Substitutions in a minibinder against the flagellar rod protein FlgC

The binder covers a mostly helical surface of FlgC, a flagellar basal-body rod protein from Gammaproteobacteria, where hydrophobic and aromatic side chains lie among several arginines. Every structure and every effect on binding described here comes from computation, not experiment.

Target sequence: MPLDNISEIVRGSMAYERSRAEVASYNLAIANVAIGPGERSPLLSVSPPTSFAGQLGLQQPRVHAQARSDSRLVHEPSHPMADQNGMVHYPNIEAAREMATLVSATRAYEANIRSYNSLREMTLKAFEIGK

Starting design, 94 residues: HDDDDDDEEEKEEKLKKLNKDLLEILEQHAEILEMPIEQLMEQVEKLEKDKDDDDDDDDDKDEEIEEMKEMIPEMKEQYKSVQELMEEVKKEMN

This is the structural model for those sequences.
């Protein structure tokens, strides 16, 4: 049934976009949380599906620590976690990039909702045509 | 007799499945929106507090603040729309 196949494809795409939004939200939440000198950034990322079957939800999105995790340094000598040079170490997170990812993912999710609701509305009108 | 009932039952099952799936999808989207809205509001508040304490005109900070400010109303509108559609679907399932 084409209807069942479309709903499965939409749900698979939503799982990926949900993971993107959750990871972006997590990264934004930790962006200004100081870390110890030499500690790896707790930055997360989401791997895109490797196949079309993965987009259908047969391959769960993977969340993992990002390979490059250099910290960013901010001069805040009065900060309790400032090092001997007066520098505070933060996760290497670009807030603007994470915000763009968050907005992009939520817009994609909303578009999938609109598609699903359109399918529902067409089904309701099909019942009315039988009259 | 029974032929018409079979077609109607198939259509009803399709609609029931679509409503159930849509409600589940809407609940998930509401969860995705709720926490980021709060986090974005906190980030804007922090950035505006720093801007008020700092008189320099850092154009990069001002642009970032304005981008965040534009995102928050959009996400709040999405959240409201999701809640409204959830209630509409729940009424149809009852």

The binder's first helix runs along target M14, Y109, I113 and Y116, while its second reaches target V103, R107, E110 and R120. Substitutions always refer to the binder. Each trial is made from, and compared with, the best design so far, called the incumbent.

Trial 1. L22K+E92D changes a first-helix leucine resting on target Y116 and N117 and a second-helix glutamate paired with target R120. The predicted interface is much less stable. No reliable pose emerges, so new contacts are unknown. Lysine may bring charge into a hydrophobic contact, and aspartate may fall short of the arginine.

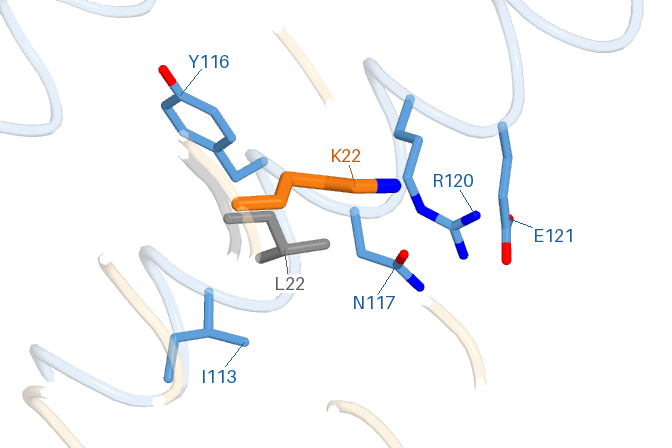
L22K overlaid on the earlier pose near target Y116, N117 and R120, with the old side chain gray, the new one orange and target residues blue. Dashes in these pictures mark polar contacts in a single prediction; the description keeps to bonds found in a majority of the models.

Trial 2. H29N+E92M replaces a first-helix histidine lying against target T106, Y109 and I113, along with the glutamate bridging to target R120. Model output indicates impaired binding, and the pose is uncertain. Losing either the ring's packing surface or the negative charge could be responsible.

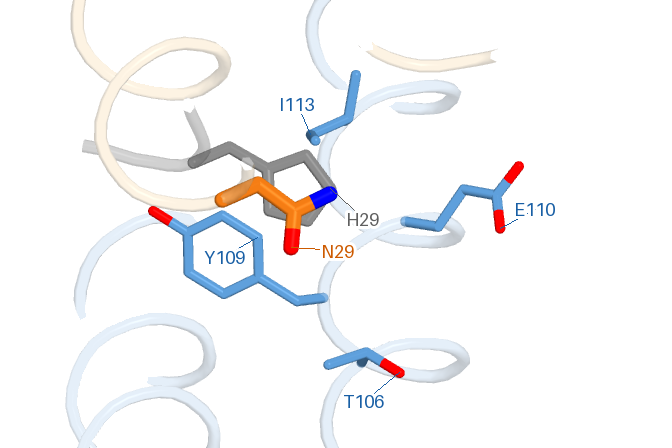
H29N beside target T106, Y109, E110 and I113.

Trial 3. K14R+L18F alters two first-helix residues: K14 has no consistent target contact, while L18 meets target Y116, R120 and T123. The predicted binding verdict is unfavorable. R14 reaches target F127, and F18 keeps the leucine's partners while adding target L119. These extra contacts do not explain the decline.

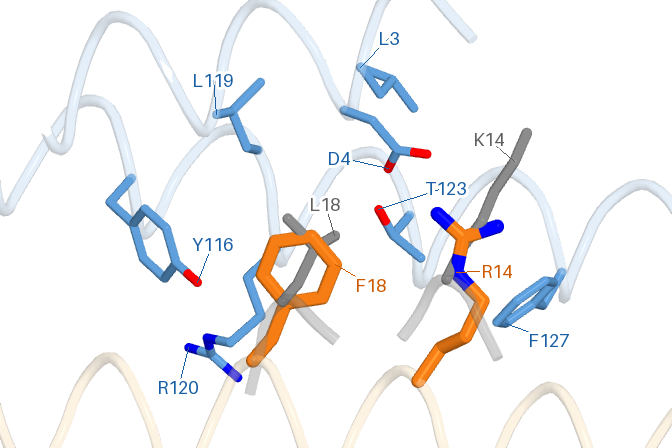
K14R and L18F near target Y116, L119, R120, T123 and F127.

Trial 4. K14L+N19E changes the same lysine and a nearby asparagine that only grazes target R120. The variant is predicted to bind about as well as the incumbent. L14 contacts target L3 and T123, and E19 forms a salt bridge with target R120. These chemically sensible pairings bring no net benefit, and the starting design stays.

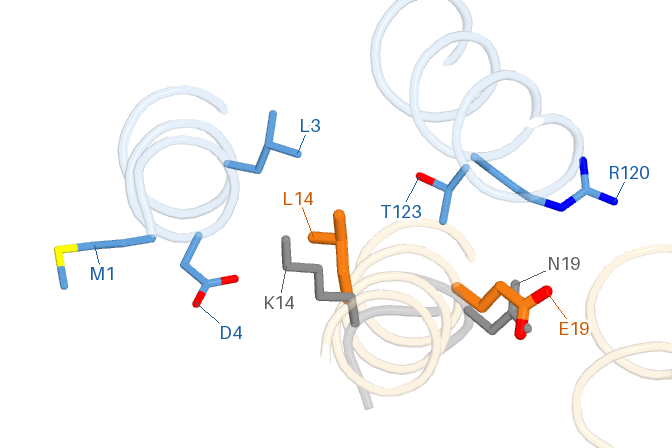
K14L and N19E near target L3, R120 and T123.

Trial 5. L22F+I25F enlarges two first-helix residues: L22, on target Y116 and N117, and I25, on target M14, Y109, I113 and Y116. Predicted binding improves over the incumbent. F22 adds target I113 and R120, while F25 trades target Y109 for V10 and R11. The rings probably cover this largely hydrophobic patch more fully, though their contributions cannot be separated. Both are carried forward.

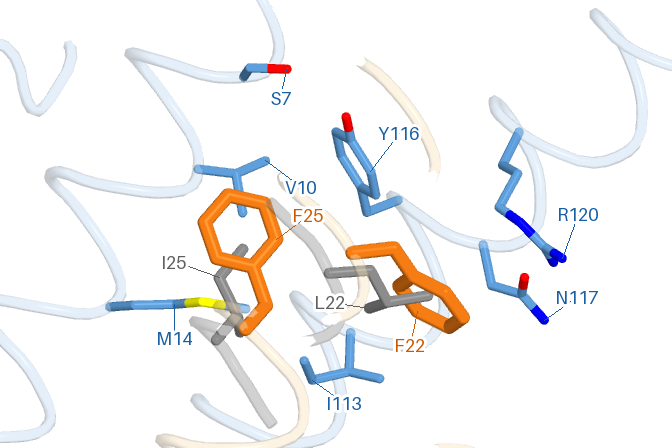
L22F and I25F against target V10, M14, I113, Y116, N117 and R120.

Trial 6. K14L+F22T replaces K14, which in the new incumbent touches target L3 and F127, and F22, which spans target I113, Y116, N117 and R120. Modelled binding deteriorates. L14 retains only target L3, and T22 only target R120. Since K14L belonged to a neutral pair earlier, losing the ring's broad coverage is the likelier cause.

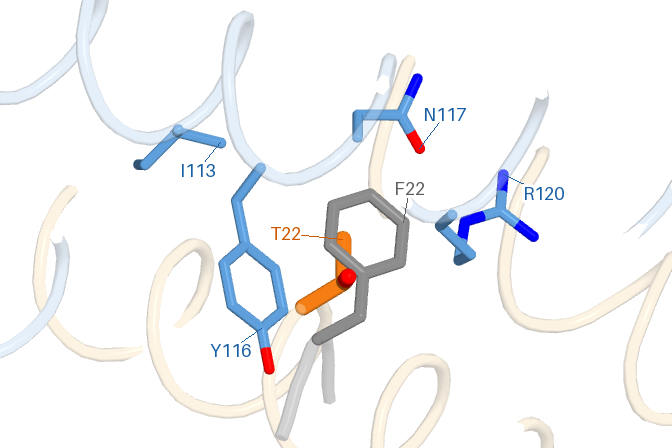
F22T near target I113, Y116, N117 and R120.

Trial 7. K11A+L33N changes residues far apart on the first helix, K11 against target F127 and L33 against target T106. The computed interface is much less stable. A11 still touches target F127, but N33 hardly reaches target T106. Exchanging leucine for a polar amide may weaken that packing, although the shortened lysine could also matter.

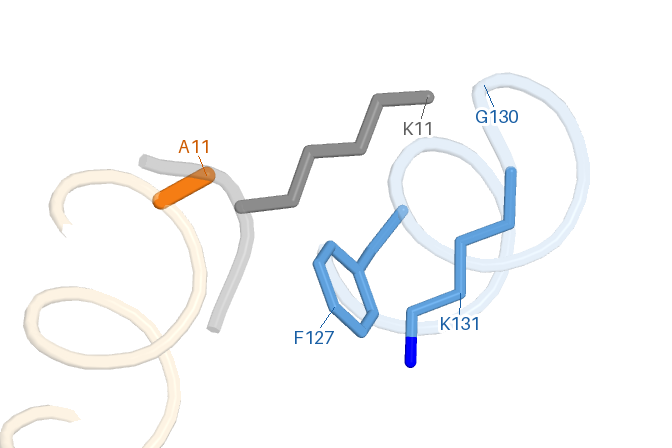
K11A near target F127, G130 and K131.

Trial 8. D21E+L26M alters first-helix D21, which hydrogen-bonds to target S7, pairs with R11 and rests on Y116, and L26, which meets target I113. Model output shows severely impaired binding. E21 keeps the salt bridge but loses target S7 and Y116. M26 retains target I113 and adds a backbone hydrogen bond with target Y109. Binder E24 also loses its bridge to target R11, suggesting that the longer side chains unsettle the local fit.

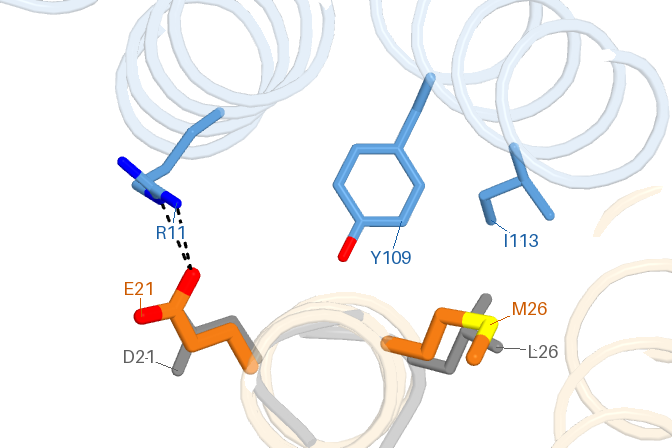
D21E and L26M near target R11, Y109 and I113, with the old binder overlaid on the new pose.

Trial 9. F25L+L40E replaces the ring contacting target V10, R11, M14, I113 and Y116, and a first-helix leucine on target M99. The modelled verdict on binding is unfavorable. L25 gives up target V10 and I113, while E40 stays against target M99. Reduced coverage at position 25 may be responsible, as may a charge placed beside methionine.

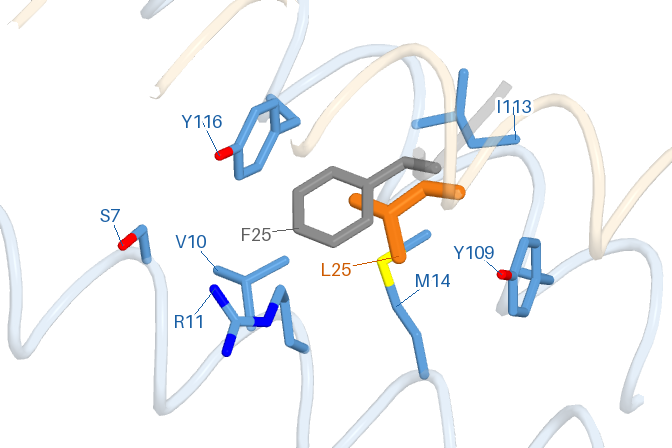
F25L among target V10, R11, M14, I113 and Y116.

Trial 10. K17L+Q39M changes first-helix K17, which lies against target D4, and Q39, which touches target L28, M99 and L102. The variant is expected to bind worse. L17 makes no lasting contact, and M39 meets target S25 and L28 but leaves M99 and L102. Both lose partners, so added hydrophobicity apparently does little without a suitable fit.

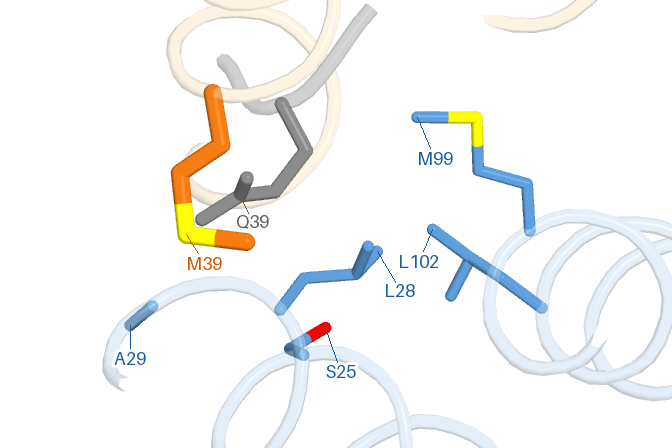
Q39M near target S25, L28, M99 and L102.

Trial 11. Q28W+H29R replaces first-helix neighbors: Q28 hydrogen-bonds to and packs against target Y109, and H29 meets target Y109, E110 and I113. Predicted binding falls far below the incumbent's. The model gives no dependable pose. Two larger side chains may crowd the area around target Y109, but this cannot be checked against contacts.

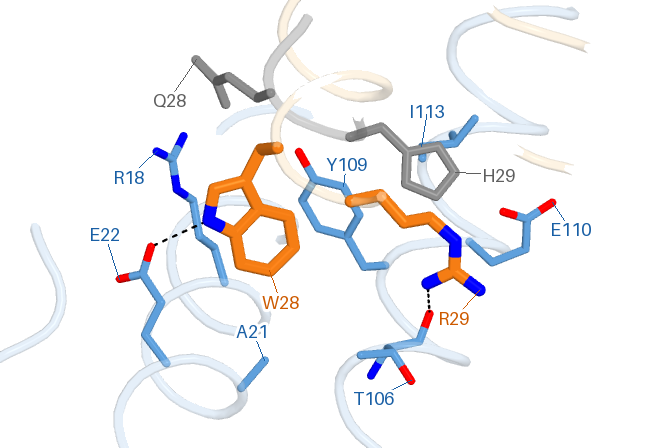
Q28W and H29R near target R18, Y109, E110 and I113.

Trial 12. L15V+F25H alters first-helix L15, on target L124 and F127, and the phenylalanine centered on target M14 and Y116. Computed binding deteriorates. V15 loses target F127. H25 keeps target M14 and Y116 and gains a backbone hydrogen bond with Y109, but loses V10, R11 and I113. Smaller or more polar side chains seem to leave these surfaces less well covered.

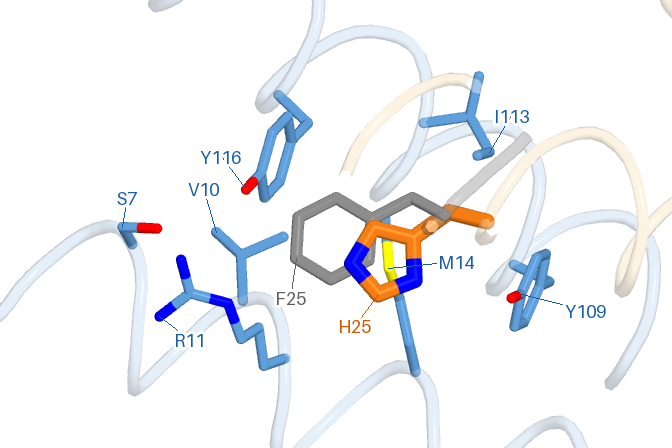
F25H among target V10, R11, M14, Y109, I113 and Y116.

Trial 13. L18F+F22L exchanges the identities of L18, now on target L3, Y116 and T123, and F22, on target I113, Y116, N117 and R120. The modelled interface is less stable. F18 gains target L119 and R120 but loses L3, while L22 loses target I113. Together with trials 3 and 5, this suggests that a ring suits position 22 better than position 18.

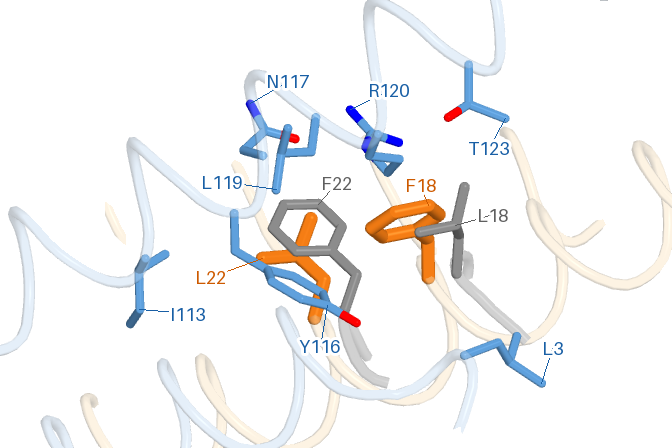
L18F and F22L near target I113, Y116, L119, R120 and T123.

Trial 14. L33D+E92D puts aspartate in place of the leucine on target T106 and the glutamate paired with target R120. Model output indicates greatly impaired binding, with no trustworthy pose. Both changes echo earlier setbacks: a polar residue at position 33 may spoil packing, and a shorter acid at 92 may strain the salt bridge.

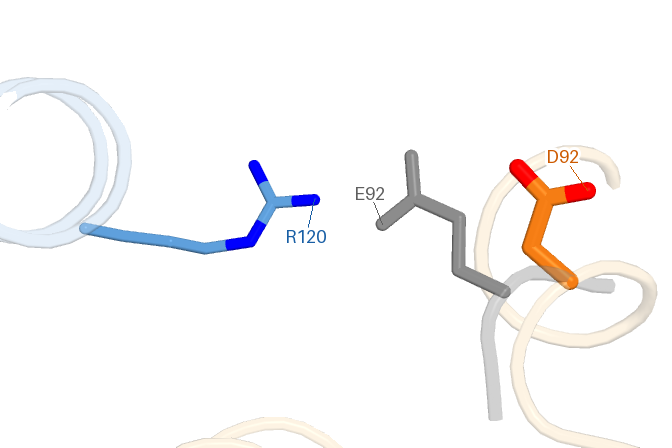
E92D beside target R120, with the variant overlaid on the earlier pose.

Trial 15. Q28N+M75F changes the glutamine bonded to target Y109 and a second-helix methionine on target V103 and T106. The predicted binding verdict is favorable. N28 hydrogen-bonds to target R18 instead, and F75 keeps the methionine's partners while adding target R107. Binder M35 also gains target S25, and binder Q43 gains target M99. Broader packing, the redirected hydrogen bond or both may account for the gain, and the pair is carried forward.

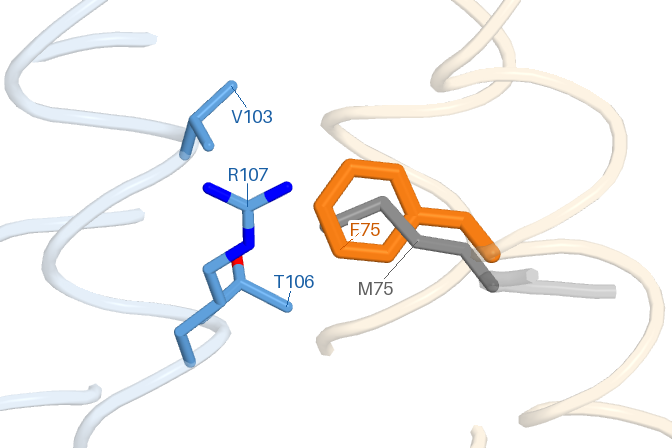
M75F against target V103, T106 and R107.

Trial 16. N19D+L26F replaces N19, now hydrogen-bonded to target R120, and L26, on target I113. The variant is predicted to bind far worse, and its pose is unresolved. An acid at position 19 was tolerated in trial 4, whereas L26M accompanied another large decline. A poor fit at position 26 is therefore plausible, though aspartate need not behave like glutamate.

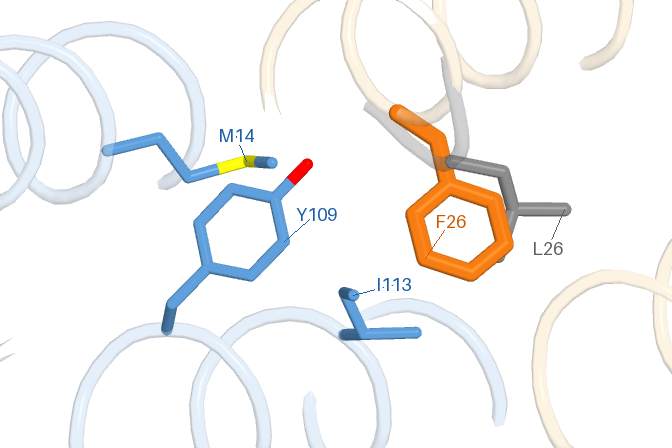
L26F near target M14, Y109 and I113.

Trial 17. Q39N+E92L shortens the glutamine on target L28, M99 and L102 and removes the charge paired with target R120. Expected binding declines relative to the incumbent. N39 touches only target S25, and L92 scarcely meets target R120. Lost reach and a lost salt bridge are both credible causes.

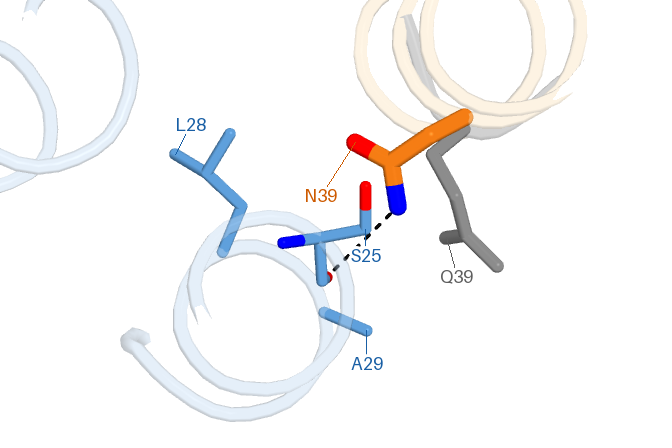
Q39N near target S25, L28 and A29, with the old binder overlaid on the new pose.

Trial 18. L40S+Q78D changes the leucine on target M99 and a second-helix glutamine hydrogen-bonded to target E110. Predicted binding remains comparable. S40 only brushes target M99, and D78 sits close to the like-charged target E110. The contacts look poorer and do not explain the tolerance, which may mean these positions contribute little. The incumbent stays.

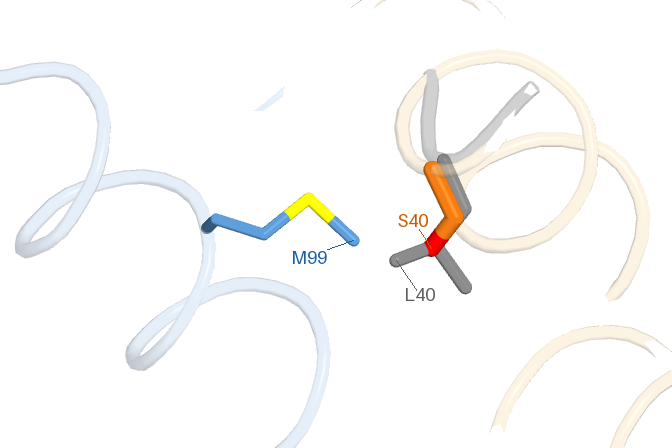
L40S beside target M99.

Trial 19. P36V+Q43W replaces first-helix P36, on target L102 and T106, and Q43, on target M99. The computed interface is about as stable as before. V36 adds target V103, while W43 shifts to target A95 and A96. Binder L15 meanwhile loses target L124, so gains and losses may cancel. Neither substitution is kept.

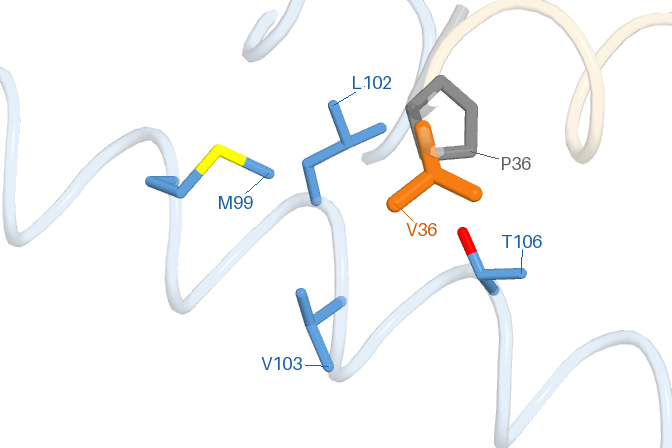
P36V near target M99, L102, V103 and T106.

The best design overall comes from trial 15 and carries L22F+I25F+Q28N+M75F. It is predicted to bind far better than the starting design, and its interface is modelled with confidence.

Final design: HDDDDDDEEEKEEKLKKLNKDFLEFLENHAEILEMPIEQLMEQVEKLEKDKDDDDDDDDDKDEEIEEMKEMIPEFKEQYKSVQELMEEVKKEMN

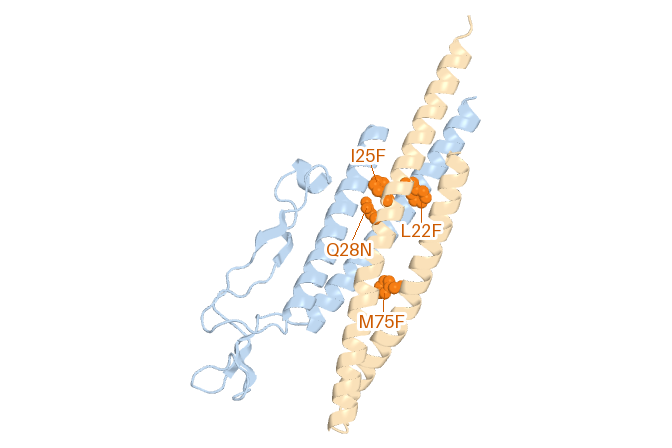
The final complex, with the target pale blue, the binder pale orange and the side chains of L22F, I25F, Q28N and M75F as orange spheres.

For this target, the predictions favor aromatic packing at specific sites, supported by well-placed polar contacts. Binder F22 and F25 cover the patch formed by target M14, I113 and Y116, and binder F75 covers target V103, T106 and R107. The favored designs keep binder leucines at 15, 18, 26 and 33, histidine at 29 against target Y109, E110 and I113, and glutamine at 39 reaching target L28, M99 and L102. The target's arginines receive complementary partners: binder D21 and E24 for R11, N28 and E31 for R18, E74 for R107, and N19 and E92 for R120.

The predictions argue against smaller or polar replacements at binder positions 22 and 25, phenylalanine at 18, methionine or phenylalanine at 26, polar residues at 33, and lengthening D21 or shortening or neutralizing E92. Positions 36, 40, 43 and 78 appear to tolerate some change. Because every trial pairs two substitutions, these preferences remain inferences, and additional contacts alone do not ensure better predicted binding.